We start from an antibody Fv, with a heavy chain (HC) and a light chain (LC), modelled against a DUF1488 family protein from Cupriavidus. Every structure and outcome here is computed, not measured.

Target: MTALVEWTREHTCRLFPMSAEYHRSDGNQVQVSWQAEPAGSPGRCRLSAALQFDQSVIDAVYLADAAELARIGARLASVVSRRLAEDDIACLAGTALVIPVGEGLLSH

Starting design: VH: QVQLVQSGAEVKKPGASVKVSCKAFGYTFTDDHIHWVRQAPGQGLEWVGWIDPKDGDTKYAQKFQGRVTMTRDTSISTAYMELSRLRSDDTAVYYCARNDGLILGYALDVWGQGTMVTVSS VL: DIQMTQSPSSVSASVGDRVTIACRASQDIYNLLNWYQQRPGKAPQLLIYAANKLQSGVPSRFSGSGSGTDFTLTINSLQPEDFATYYCQQGLSDLYTFGGGTKLEIK

Here is the predicted structure of the unmutated complex.
């Protein structure tokens, strides 16, 4: 698990269902996926959110000290929780909720 | 449907122990945490602890640490809460509740009917 | 421990009224706030999870809002069956805590 993935999980894991899995994907994404049992549908489906990081945020995660990682981690949690409050994720192929995480995360 | 069914009311003396059961129906018992929450007469909800039925891991509120034990029997889809060294202020309805690991918020989505435990001399 | 403070402790209202109930967390809990309804003599029932998402079967007159530390439950057009006690609960810590409750009474 890369440092970006580990840091992302540390600061967002409570915001997703207990069963959620994290992995790095193409295009500077950390993808978070879990099983759901949608109402009115037989069986389970896999839902996902894709945290799309600007390169500047990725660079900061690899270079930051512990205090800075905690600061920007708390801001990541706020960004993610806000998007999860605003949007619903649906059981459809290619239906990942894309959450942009831009350099504004780094500001004071 | 998903249901939690609890054991019947208990009357105990101070110093005794009580063990309440909570049998799960309609879902895979080991998938979700079981929480215990109590409510003294006329009072609010007080969290006691949780158990993960998959491995038996537990967490207890500090107030109950050392007096409460939560266990489970996965062969019969049943969780247990045992409270020892009972006092009169342990008189309450004890609920079990499921934390559905598939929804956001870590909410308790299904509750048992409650078990009245009365502690009196 | 994360402390949850509800206000008011009780409120009197009439059928058809709009009622709001507040819940405050002692620290940022993001959107990890759940609401429960408890009718007299019954177990609590989940009403709203993750601050603003209605549990299946809950009427649309119920809504939740807020994030961070300040949260609100709103009941529009109060019905007789809504006279109950309402509790908030935080889901950020695996050491769960509830608010003290708000009793909604008929005026």

Numbering runs sequentially along each chain, and residues without HC or LC belong to the target. The Fv sits across a short helix and the loop after it. LC Gly91, LC Leu92 and LC Ser93 hydrogen-bond to Arg14 through their backbones, while HC His33, HC Leu104 and HC Tyr106 cover Phe16 through Met18. LC Tyr30, LC Asn52 and LC Lys53 meet a second helix, and LC Lys53 forms a salt bridge with Asp88. Each trial builds on the best design so far, the parent.

## Trial 1: HC 101

HC G101S replaces a CDR-H3 glycine that only grazes Pro17, Met18 and Ser19. Predicted target engagement improves, and the swap is kept. The serine rests on Met18 and makes backbone hydrogen bonds with Met18 and Ser19, perhaps because it steadies the loop. Elsewhere, LC Asp94 gains a salt bridge to Arg14, and HC Tyr106 loses its hydrogen bond to Phe16.

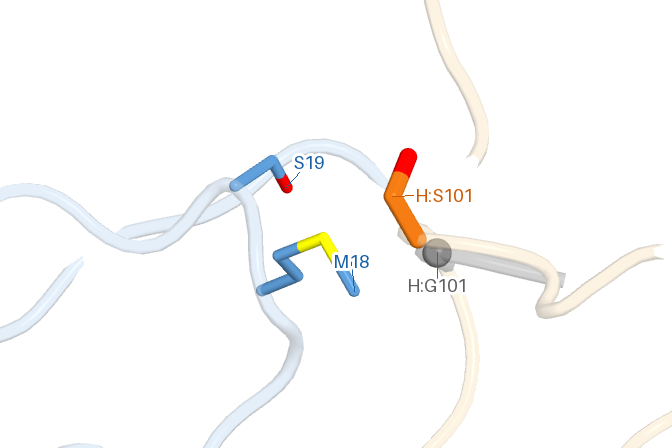
HC G101S, with the old residue in gray, the new side chain in orange, and the target's Met18 and Ser19 in blue. In every panel, a dashed line is a polar contact in that particular model; the description keeps to bonds found in a majority of the models.

## Trial 2: LC 30

We try LC Y30N, where the tyrosine lies across Leu15, Ala77, Ser78 and Ser81. Binding drops sharply, per the model, and the parent stays. No reliable pose emerges, but asparagine is probably too small to span both helices.

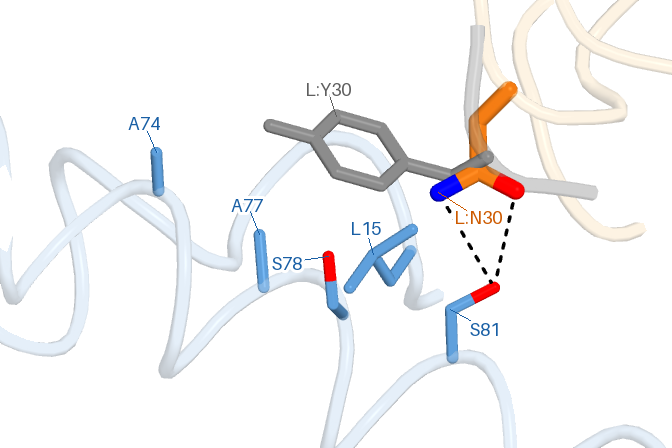
LC Y30N beside Leu15, Ala74, Ala77, Ser78 and Ser81.

## Trial 3: LC 93

LC S93G changes a serine whose backbone bonds to Arg14. With glycine in place, the Fv is predicted to bind more loosely, so serine remains. The pose is uncertain; added flexibility may unsettle the backbone around the arginine.

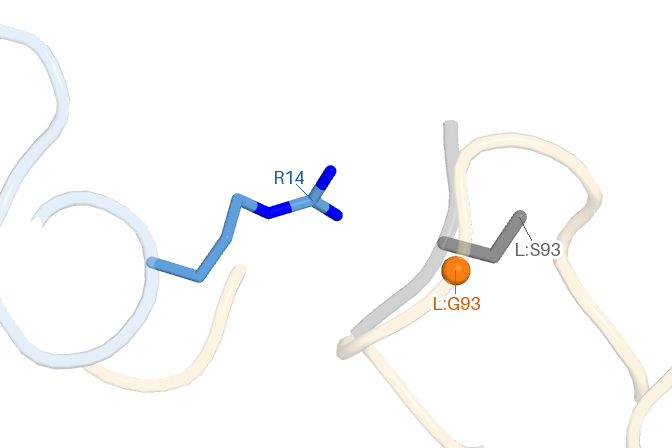
LC S93G next to Arg14.

## Trial 4: HC 101 and LC 30

HC S101Y enlarges the serine bonded to Met18 and Ser19, while LC Y30S shrinks the tyrosine spanning the helices. Modelled engagement is greatly reduced, and neither swap is kept. There is no dependable pose. Losing the ring could suffice, judging by trial 2, but we cannot separate the effects.

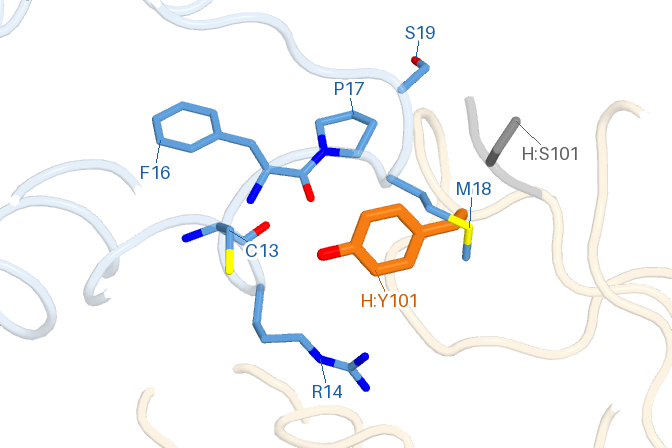
HC S101Y, laid onto the parent's pose, with Cys13, Arg14 and Phe16 through Ser19.

## Trial 5: HC 106

Next is HC Y106G, at a tyrosine pressed against Arg14 and Met18. Computed binding falls steeply, so the parent stands. The variant cannot be placed with confidence, but glycine presumably leaves a hollow at the center of the site.

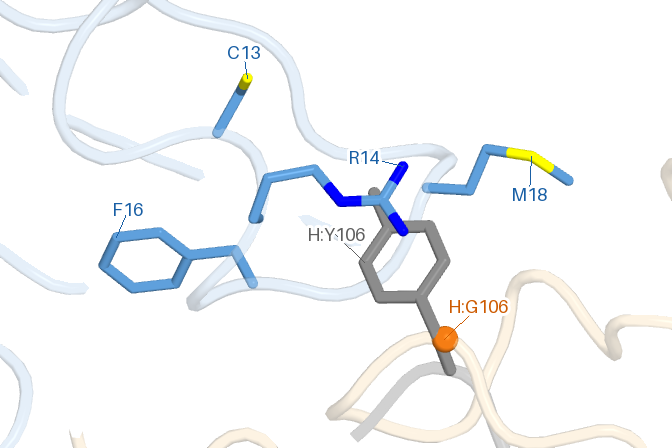
HC Y106G among Cys13, Arg14, Phe16 and Met18.

## Trial 6: HC 101 to 104

HC S101G, HC L102F, HC I103L and HC L104H come together. In the parent, HC Ser101 bonds to Met18 and Ser19, HC Leu102 meets Gln35, Glu37 and Arg44, HC Ile103 brushes Pro17, and HC Leu104 covers Phe16 and Pro17. The variant is expected to bind more loosely and is set aside. Undoing trial 1 may contribute, though without a trustworthy pose the cause stays open.

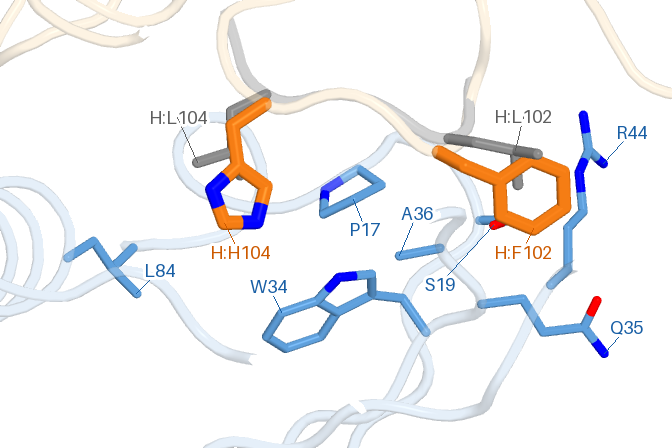
HC L102F and HC L104H near Pro17, Ser19, Trp34 through Ala36, Arg44 and Leu84.

## Trial 7: HC 102

HC L102N replaces the leucine lying against Gln35, Glu37 and Arg44. Predicted engagement improves, giving a new parent. Asparagine still touches Gln35 and adds a hydrogen bond to Ser19. A polar side chain likely suits these polar neighbors better.

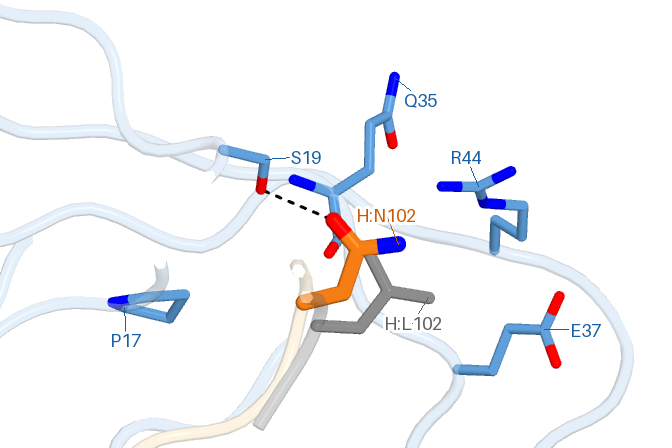
HC L102N with Pro17, Ser19, Gln35, Glu37 and Arg44.

## Trial 8: Four loops

We try HC H33I, HC S101Y, LC K53H and LC G91E. The old HC residues both contact Met18, the serine also bonding to Ser19; the lysine holds Leu84 and Asp88, and the glycine bonds to Arg14. Binding drops heavily in the model, and all four are discarded. No pose is reliable, and no single swap can be blamed.

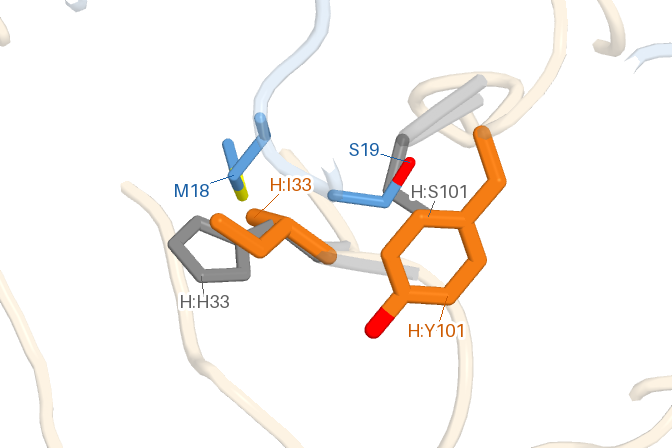
HC S101Y and HC H33I, overlaid on the parent's pose, beside Met18 and Ser19.

## Trial 9: LC 92

LC L92D puts an acid where leucine leans on Arg14 and bonds to it through the backbone. The Fv is then predicted to bind less tightly, so leucine stays. Aspartate finds no lasting contact, and LC Gly91 loses its bond to Arg14 too. Packing against the arginine seems to matter more here than an opposite charge.

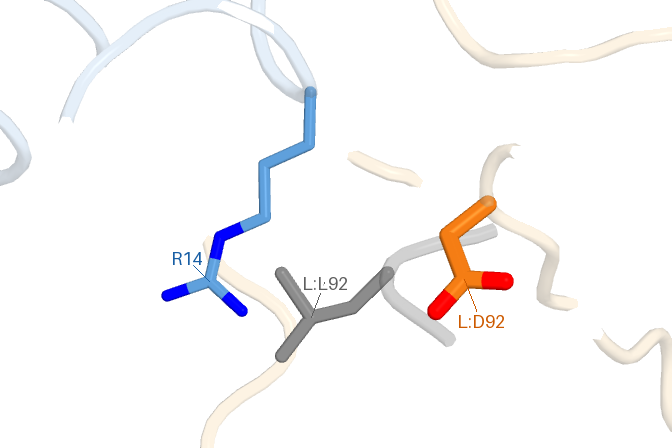
LC L92D beside Arg14.

## Trial 10: HC 33 and 102

HC H33P changes the histidine on Met18, and HC N102L changes the asparagine contacting Ser19 and Gln35. Computed engagement is far below the parent's, and the pair is dropped. Proline still touches Met18, while leucine resumes its old contacts without the Ser19 bond. Reversing trial 7 probably costs something, and proline may also strain the backbone.

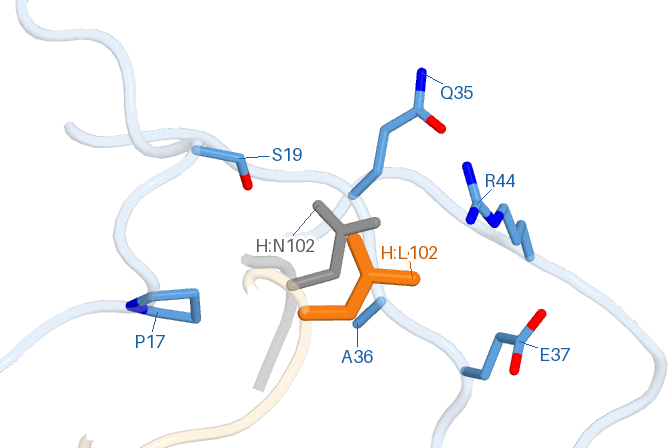
HC N102L near Pro17, Ser19, Gln35 through Glu37 and Arg44.

## Trial 11: HC 101 and LC 31

Now we pair HC S101T, at the serine bonded to Met18 and Ser19, with LC N31F, at an asparagine touching Ser81. Binding rises, per the model, and both carry forward. Threonine preserves the backbone bonds, and phenylalanine reaches Leu15, Ser81, Leu84 and Ala85. HC Tyr106 regains its Phe16 bond, although some LC contacts lapse. The wider hydrophobic contact may help, but neither swap is tested alone.

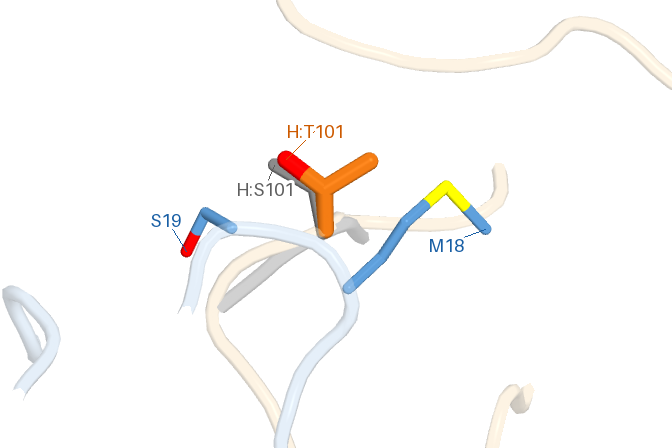
HC S101T against Met18 and Ser19.

## Trial 12: Both CDR3 loops

Here HC N99Q, HC Y106G and LC S93D are combined. The asparagine skims Met18, the tyrosine covers Arg14 and Met18 and bonds to Cys13 and Phe16, and the serine bonds to Arg14. This Fv is predicted to bind much more loosely, leaving the parent in place. Glutamine still only skims Met18, the other two make no stable contact, and CDR-L3 loses its bonds to Arg14. Trial 5 suggests that removing the tyrosine could account for much of the decline.

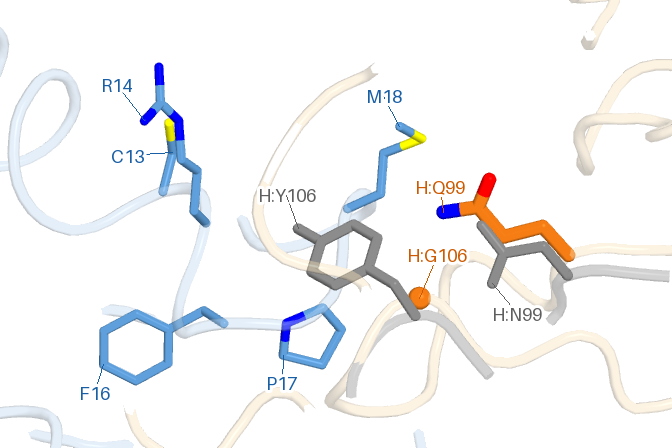
HC Y106G and HC N99Q with Cys13, Arg14 and Phe16 through Met18.

## Trial 13: LC 32

LC L32V shortens a leucine resting on Arg14. Modelled engagement is comparable to that of the parent, which is retained. Valine hardly reaches Arg14 or Leu15, and the HC Tyr106 bond to Phe16 disappears, so these contacts appear dispensable.

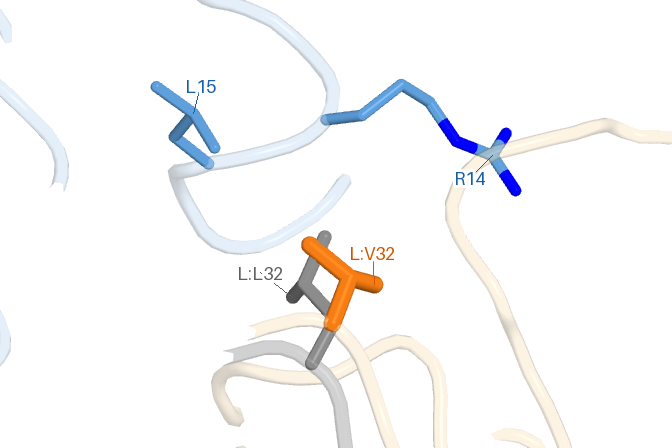
LC L32V beside Arg14 and Leu15.

## Trial 14: CDR-H3 and LC 32

We try HC T101S, HC I103M and LC L32V. The threonine bonds to Met18 and Ser19, the isoleucine grazes Pro17, and the leucine touches Arg14. Predicted binding rises, and this becomes the parent. Serine keeps the backbone bonds, methionine and valine make only glancing contact, and HC Tyr106 gains a bond to the Met18 backbone. Valine alone changes little, which points toward the HC swaps or the combination.

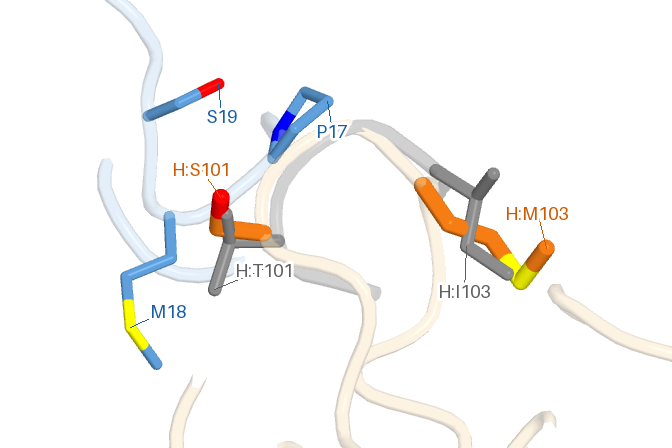
HC T101S and HC I103M near Pro17, Met18 and Ser19.

## Trial 15: LC 91

LC G91E adds a side chain to the glycine whose backbone bonds to Arg14. With glutamate there, the Fv is expected to bind far more loosely, so glycine stays. A salt bridge to Arg14 does form, but LC Leu92 loses its Arg14 bond, and HC Tyr106 loses those to Phe16 and Met18. Crowding may outweigh the new charge pair.

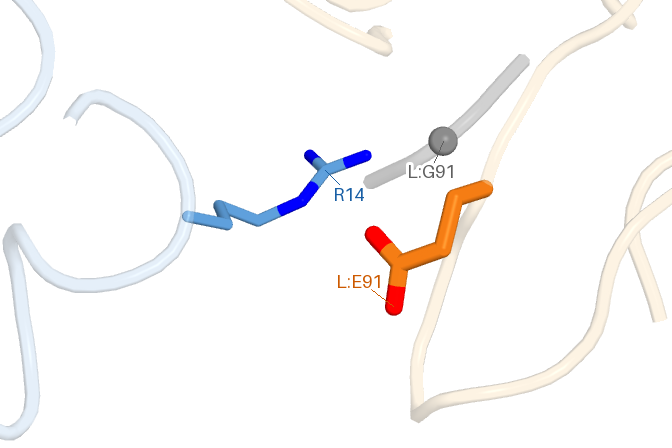
LC G91E next to Arg14.

## Trial 16: CDR-H3, LC 31 and LC 92

The swaps are HC N102S, HC M103I, LC F31N and LC L92Y. Beforehand, the asparagine contacts Ser19 and Gln35, the methionine brushes Pro17, the phenylalanine covers Leu15, Ser81 and Leu84, and the leucine bonds to Arg14. Predicted engagement improves, and all four are kept. LC Tyr92 retains the backbone bond and also lies against Arg14. HC Ser102 and HC Ile103 touch the target only lightly, and LC Asn31 meets just Ser81. An aromatic ring against arginine is a plausible benefit, but the contacts do not settle which swap helps.

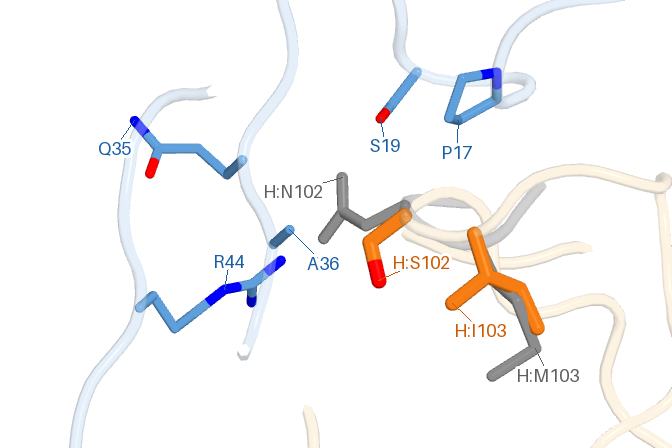
HC N102S and HC M103I with Pro17, Ser19, Gln35, Ala36 and Arg44.

## What this target wants

The trial 16 design is the best overall, with predicted binding far better than at the start. Its net swaps are HC G101S, HC L102S, LC L32V and LC L92Y.

Final design: VH: QVQLVQSGAEVKKPGASVKVSCKAFGYTFTDDHIHWVRQAPGQGLEWVGWIDPKDGDTKYAQKFQGRVTMTRDTSISTAYMELSRLRSDDTAVYYCARNDSSILGYALDVWGQGTMVTVSS VL: DIQMTQSPSSVSASVGDRVTIACRASQDIYNVLNWYQQRPGKAPQLLIYAANKLQSGVPSRFSGSGSGTDFTLTINSLQPEDFATYYCQQGYSDLYTFGGGTKLEIK

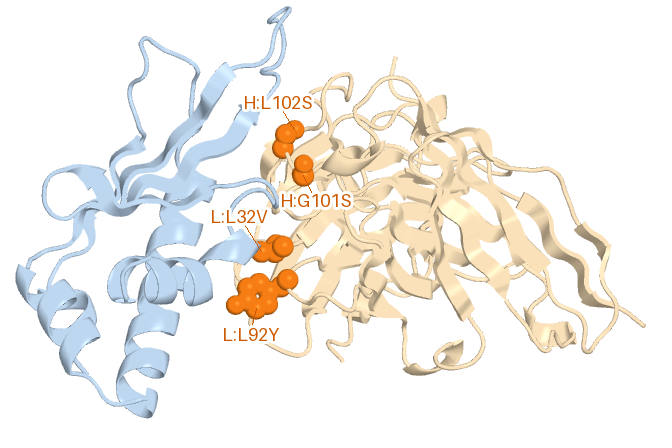
The final complex, with the target pale blue, the Fv pale orange, and side chains that differ from the start as orange spheres.

The predictions favor tyrosine at LC 30, across the helices, and at HC 106, against Arg14 and Met18. Around Arg14 they favor backbone hydrogen bonds from CDR-L3, with glycine at LC 91, a bulky tyrosine or leucine at LC 92 and serine at LC 93, leaving the salt bridge to LC Asp94. Near Met18 and Ser19, they prefer serine or threonine at HC 101 and a small polar residue at HC 102. LC 31, LC 32 and HC 103 appear more forgiving. HC His33, HC Leu104, LC Asn52 and LC Lys53 remain in the interface, though none is tested alone. The predictions argue against shrinking LC Tyr30 or HC Tyr106, putting glycine at HC 101 or LC 93, and placing an acid at LC 91 or LC 92 simply because an arginine is nearby.